# Fitting an antibody Fv to a divergent AAA domain protein

How does an antibody cover a surface where carboxylates sit beside hydrophobic side chains and exposed backbone? Burying nonpolar groups helps, but any charged or polar group buried with them needs a partner to replace the water it loses. That was the problem posed by this site on the divergent AAA domain protein from Segatella copri.

Target sequence: MDIKKYIGETTEYDKKQEVERRKVKSWLKSVSAFANGTGGCLIFGIADNDTVVGLEDAKGDSEFISQKIKERIDPLPQTLIKIEDIDGKEVLLLHVLAGDDTPYYYIGDGMLETYVRIGNESVVAEATEHK

Starting Fv: VH: QVQLVESGGGVVQPGRSLRLSCAASGFTFSSHAMHWVRQAPGKGLEWVAVIRRNEGLKYYADSVKGRFTISRDNSKNTLYLQMNSLRAEDTAVYYCAREMRLKGVPVPGMDIWGQGTMVTVSS VL: DIQMTQSPSTLSASVGDRVTITCRASQSVYSLLAWYQQKPGKAPKLLIYKASILQSGVPLRFSGSGSGTEFTLTISSLQPDDFATYYCQQGRSYFTFGQGTKVEIK

All structures, and all verdicts on whether binding rose, fell or held steady, came from computation rather than experiment. Antibody residues are marked HC (heavy chain) or LC (light chain) and numbered sequentially along each chain; unmarked residues are the target's. Each mutant was built on and compared with the reference, the best design up to that point.

## The Glu126 edge and the Asp109 loop

The first mutant had proline in place of LC Tyr30, a CDR1 residue that lay against Val124 and Glu126. Predicted binding was essentially unchanged, and the tyrosine stayed. Proline kept only the Glu126 contact, suggesting that the ring's reach to Val124 mattered little.

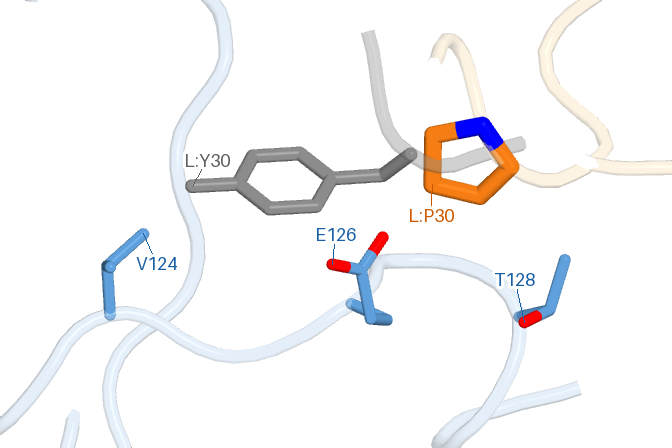
Proline in place of LC Tyr30 near Val124 and Glu126, with the old side chain gray, the new one orange and target residues blue. Only one of the repeated predictions is pictured each time, with dashes for its possible hydrogen bonds; the discussion ignores those that don't recur across predictions.

Next came histidine in place of HC Tyr59 and tryptophan in place of LC Arg92. The tyrosine had covered Asp109 and Gly110, while the arginine formed a salt bridge with Glu113 and a backbone hydrogen bond with Leu112. The calculation strongly disfavored the pair and gave no reliable binding geometry. Lost charge pairing or altered ring packing could have been responsible.

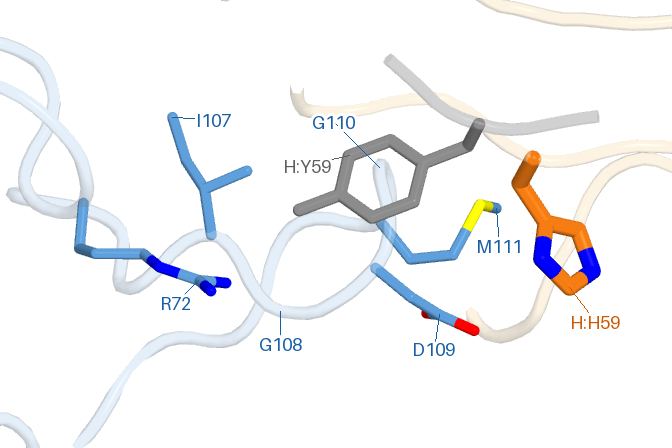
Histidine in place of HC Tyr59, beside Asp109 and Gly110.

Another mutant combined glycine in place of LC Arg92, isoleucine in place of LC Tyr30, and proline in place of HC Gly104, which had grazed Asp74 and Pro75. It was predicted to bind far worse, with its placement uncertain. Loosening one CDR3 while stiffening the other may have disturbed both loops.

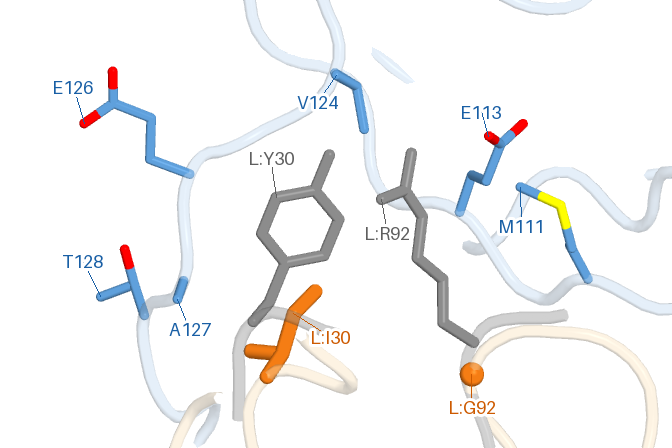
Glycine in place of LC Arg92 and isoleucine in place of LC Tyr30, near Glu113, Val124 and Glu126.

Tryptophan in place of HC Tyr59 was paired with lysine in place of HC Leu57, which had rested on Arg72 and Ile107. This too was heavily disfavored by the calculation, and no dependable pose emerged. Lysine may have been repelled by Arg72, or the indole may have crowded the Asp109 loop.

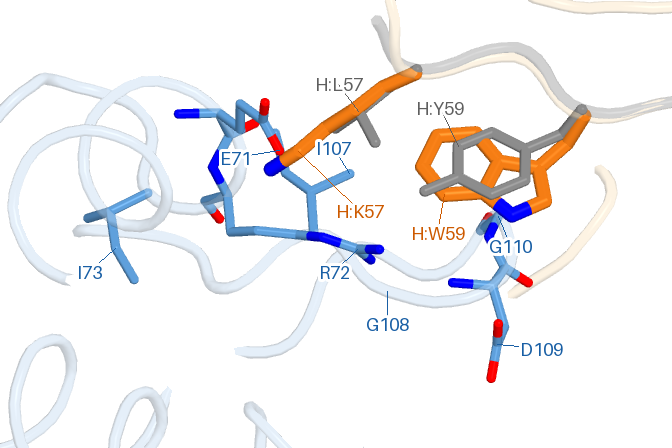
Tryptophan in place of HC Tyr59 and lysine in place of HC Leu57, overlaid on the earlier pose near Arg72, Ile107 and Asp109.

## The CDR3 loops, from Pro75 to Leu112

One mutant put asparagine in place of HC Arg101, serine in place of HC Pro108 and lysine in place of LC Ser93. The originals had respectively paired with Asp74, contacted Leu112 and contacted Met111. Predicted binding fell sharply. The Fv shifted and neither new HC residue held the target, although the lysine still met Met111. Losing a salt bridge and a nonpolar contact together was a plausible cause.

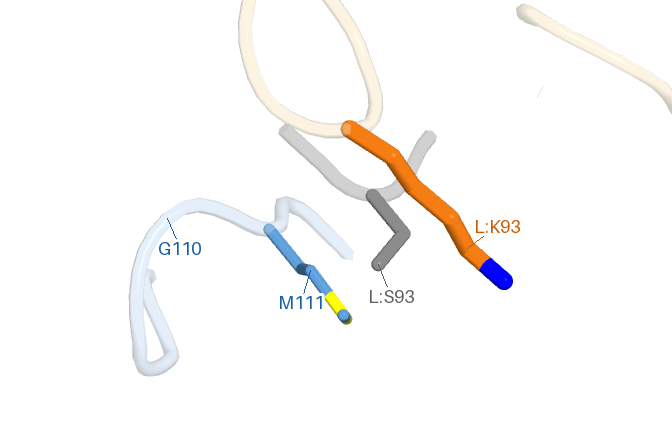
Lysine in place of LC Ser93, beside Gly110 and Met111.

Serine in place of HC Val105 was tested alone. This CDR3 valine had touched Pro75, Asp101, Pro103 and Tyr105. The calculation favored the mutant, which became the reference. Serine retained the Pro75 contact and hydrogen-bonded to the Pro103 backbone. Satisfying an exposed carbonyl apparently outweighed the packing given up.

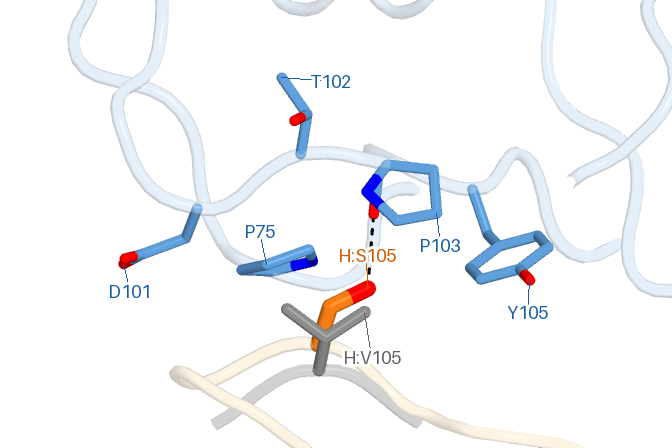
Serine in place of HC Val105, among Pro75, Asp101, Pro103 and Tyr105.

Tyrosine in place of HC Pro106 came with proline in place of LC Tyr30 and aspartate in place of LC Ser93. The old residues had touched Asp74 and Tyr105, Glu126, and Met111, respectively. Predicted binding stayed about level, so the reference stood. In a different pose, the new tyrosine lay on Tyr105 and Leu112, while the proline lost contact and the aspartate only brushed Asp109. Gains and losses may have canceled.

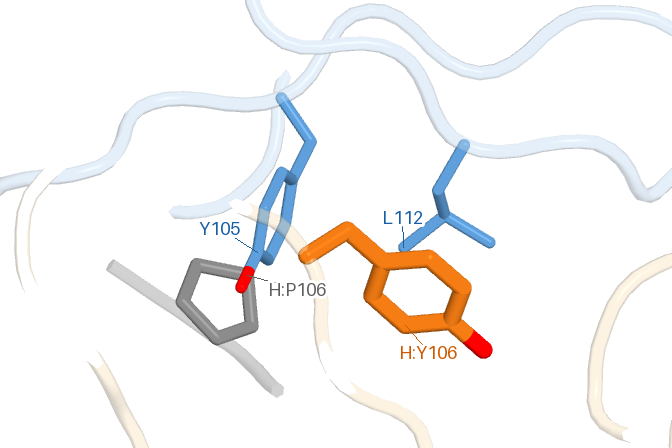
Tyrosine in place of HC Pro106 near Tyr105 and Leu112, with the old binder overlaid on the new pose.

The next mutant had arginine in place of HC Ser105, the partner of Pro103; threonine in place of HC Asn54, which touched Glu71; and lysine in place of LC Arg92, now against Met111. It was predicted to bind worse. The new arginine paired with Asp101 and bonded to nearby backbone, but LC Tyr94 lost its hold on Asp109, and Glu71 was left with little contact. The added salt bridge seemingly could not offset those losses.

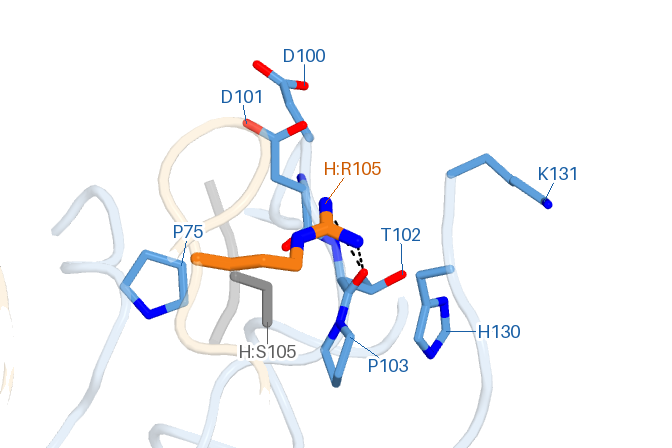
Arginine in place of HC Ser105, near Asp101, Thr102 and Pro103.

## HC CDR2 and the surface around Ile107

Glutamate in place of HC Arg52, then only lightly touching Asp74, Ile107 and Leu112, accompanied histidine in place of LC Tyr94, which contacted Asp109 and Gly110. The calculation disfavored this mutant. Histidine preserved the hydrogen bond to the Asp109 backbone, whereas glutamate sat close to Asp74, making charge repulsion the likelier explanation.

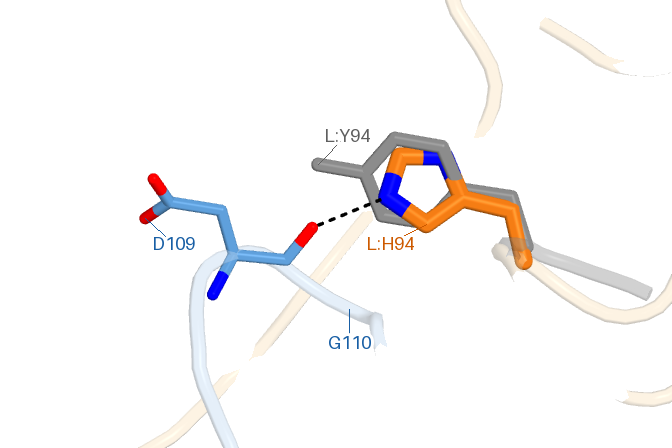
Histidine in place of LC Tyr94, beside Asp109 and Gly110.

Valine in place of HC Leu57 shortened a side chain that spanned Glu71, Arg72 and Ile107. On its own, this substitution lowered predicted binding. Valine reached only Ile107, the pose shifted, and HC Arg53 traded its salt bridge with Asp74 for one with Asp101. Leucine's reach probably helped seat the whole loop.

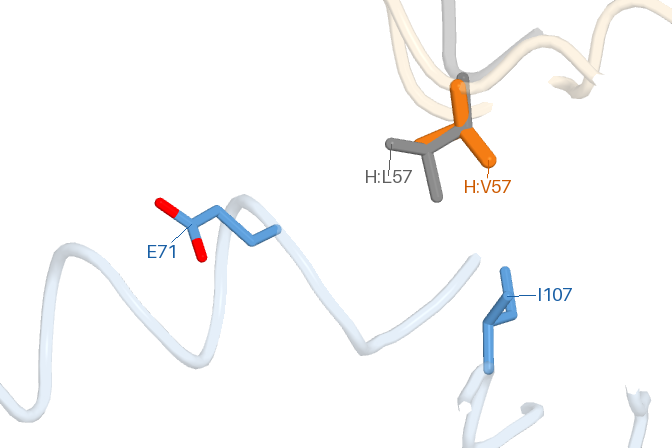
Valine in place of HC Leu57 near Glu71 and Ile107, with the old binder overlaid on the new pose.

Tyrosine in place of HC Leu57 was then combined with tyrosine in place of HC Gly104, which had just brushed Pro75. The result was predicted to bind much worse. HC Tyr57 kept only Ile107, HC Tyr104 found little to grip, and the displaced Fv lost the salt bridge between HC Arg101 and Asp74. Either ring may have been too bulky.

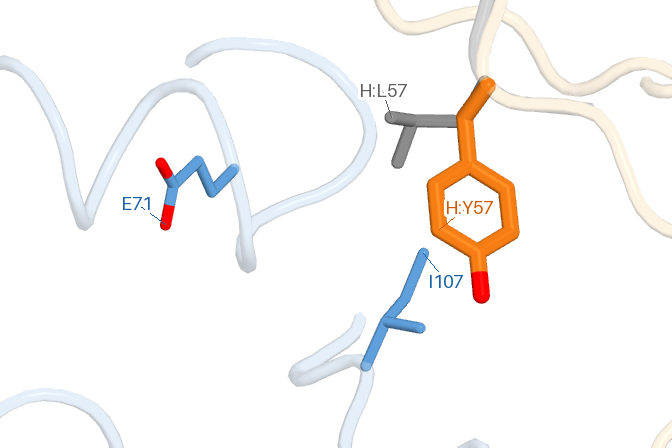
Tyrosine in place of HC Leu57 near Glu71 and Ile107, with the old binder overlaid on the new pose.

Lysine in place of HC Arg52 joined histidine in place of HC Pro106 and lysine in place of LC Tyr94. The originals had lightly touched Asp74, rested on Asp74 and Tyr105, and held the Asp109 loop, respectively. This combination was disfavored by the calculation. Histidine hydrogen-bonded to Asp74, but the pose moved, both lysines were largely idle, and HC Arg53 and HC Arg101 lost their salt bridges to Asp74. That was probably a poor exchange.

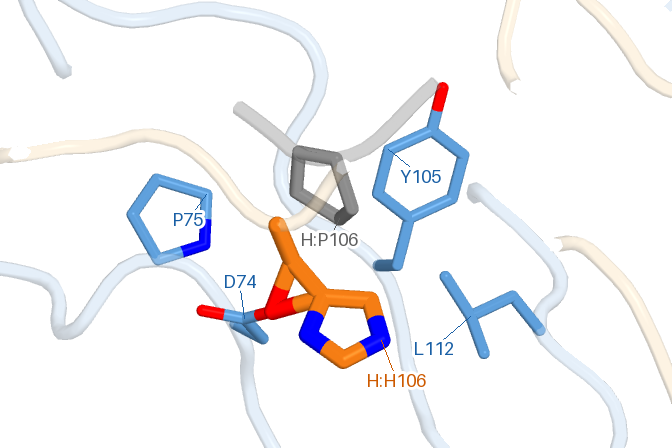
Histidine in place of HC Pro106, near Asp74, Tyr105 and Leu112.

## Between Asp74 and Glu126

Lysine in place of LC Leu32, a CDR1 residue with only glancing contact to Tyr105 and Ala127, was paired with threonine in place of HC Asn54, the neighbor of Glu71. The mutant was predicted to bind better and became the reference. Lysine formed a salt bridge with Glu126 and a hydrogen bond to the Leu112 backbone, which plausibly suited this polar spot better than leucine. Threonine made no lasting contact, but HC Arg53 gained bonds to the Lys70 and Ile73 backbone, as in the earlier HC Thr54 mutant. Either substitution could have contributed.

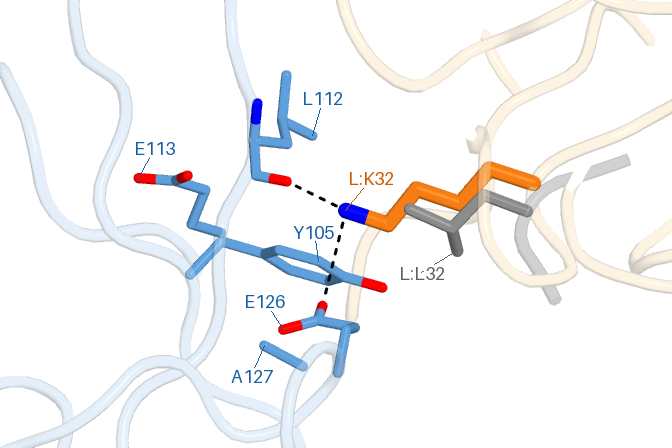
Lysine in place of LC Leu32, near Leu112 and Glu126.

HC Arg52 now paired with Asp74 and lay on Ile107. Phenylalanine in place of it was tested with histidine in place of LC Gln55, which had no steady contact. The calculation came out strongly against them. The ring contacted Ile107 and Leu112, and the histidine stayed clear of the target. Extra nonpolar packing seemingly did not replace the salt bridge.

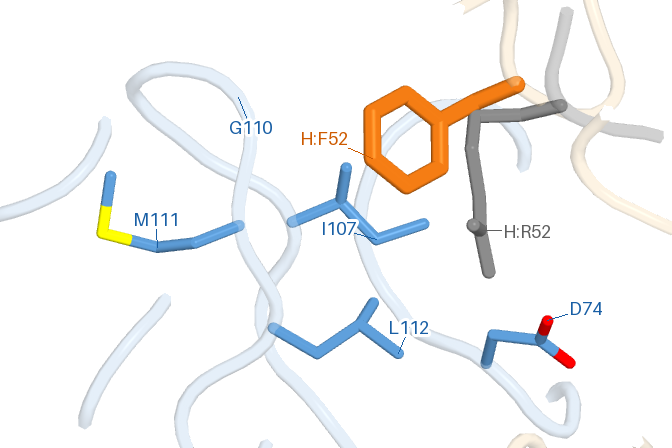
Phenylalanine in place of HC Arg52, near Asp74, Ile107 and Leu112.

Lysine in place of LC Ser93, which by then only skimmed Gly110 and Met111, came with glycine in place of HC Glu55 and asparagine in place of LC Ser31, both out of regular contact. This mutant was favored by the calculation, and all three substitutions entered the reference. Only the lysine engaged the target, lying along Gly110 and Met111. That packing may have helped, as may removing a negative charge near an acidic surface.

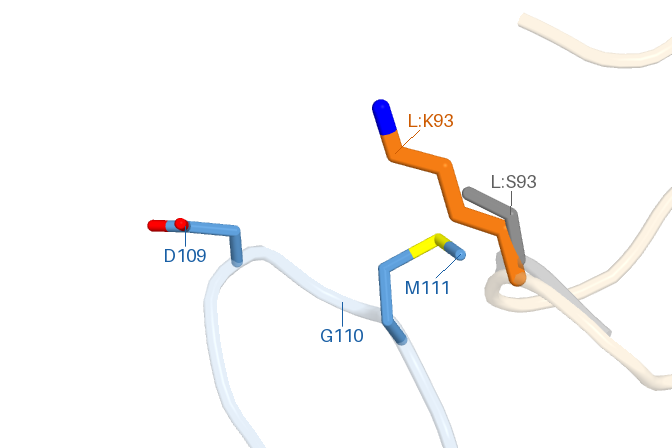
Lysine in place of LC Ser93, near Asp109, Gly110 and Met111.

Phenylalanine in place of HC Arg52 returned with lysine in place of HC Arg101 and arginine in place of LC Tyr30. Both original arginines had paired with Asp74, and the tyrosine had touched Glu126. Predicted binding dropped steeply. Although the lysine still paired with Asp74 and the new arginine paired with Glu126, phenylalanine touched only Ile107 and LC CDR3 lost several contacts. Those losses and the missing HC Arg52 charge likely dominated.

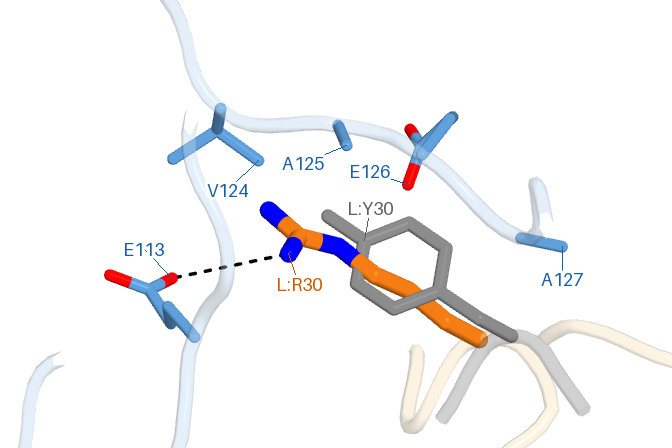
Arginine in place of LC Tyr30, near Glu113, Val124 and Glu126.

Phenylalanine in place of HC Arg52 was also tried with phenylalanine in place of LC Lys32, the partner of Glu126 and Leu112. The pair was predicted to bind worse. The rings rested on Ile107 and Ala127, respectively, but both salt bridges disappeared, probably the main cost. The contacts did not explain why this decline was smaller than in the other HC Phe52 mutants.

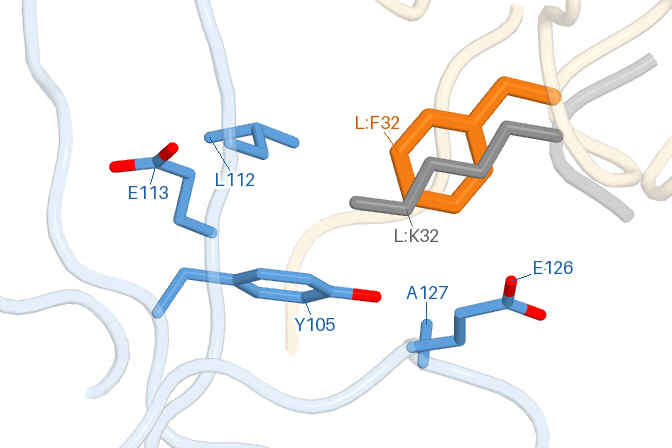
Phenylalanine in place of LC Lys32, near Leu112, Glu126 and Ala127.

## What the site asked of a binder

The best design carried HC Thr54, HC Gly55, HC Ser105, LC Asn31, LC Lys32 and LC Lys93. It was predicted to bind far better than the starting Fv, with a confidently modeled interface.

Final Fv: VH: QVQLVESGGGVVQPGRSLRLSCAASGFTFSSHAMHWVRQAPGKGLEWVAVIRRTGGLKYYADSVKGRFTISRDNSKNTLYLQMNSLRAEDTAVYYCAREMRLKGSPVPGMDIWGQGTMVTVSS VL: DIQMTQSPSTLSASVGDRVTITCRASQSVYNKLAWYQQKPGKAPKLLIYKASILQSGVPLRFSGSGSGTEFTLTISSLQPDDFATYYCQQGRKYFTFGQGTKVEIK

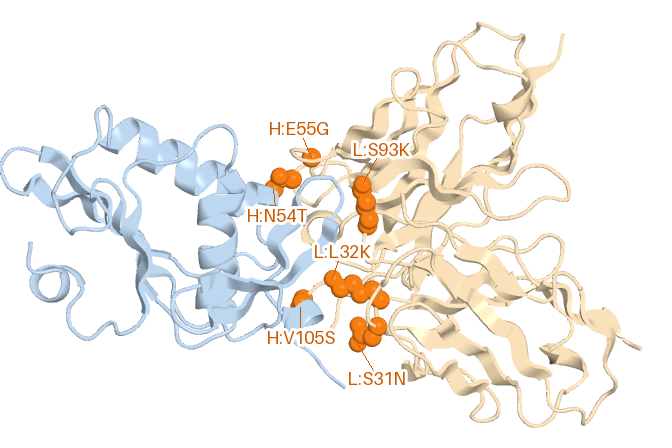
The final complex, with the target pale blue, the binder pale orange and side chains that differ from the start as orange spheres.

The predictions favored positive charge at two acidic anchors: HC Arg52, HC Arg53 and HC Arg101 around Asp74, and LC Lys32 at Glu126. Single substitutions gave the clearest evidence, favoring a small hydrogen-bond donor at HC 105 beside Pro103 and leucine's reach at HC 57 across Glu71, Arg72 and Ile107. HC Tyr59 and LC Arg92, LC Lys93 and LC Tyr94 covered Asp109 to Leu112 with packing and hydrogen bonds to backbone, while LC 30 tolerated proline.

The predictions argued against an acidic or aromatic residue at HC 52, replacing HC Gly104 or HC Tyr59, and gaining a new contact at the expense of the Asp74 salt bridges, though all of these lessons came from mutants with several substitutions.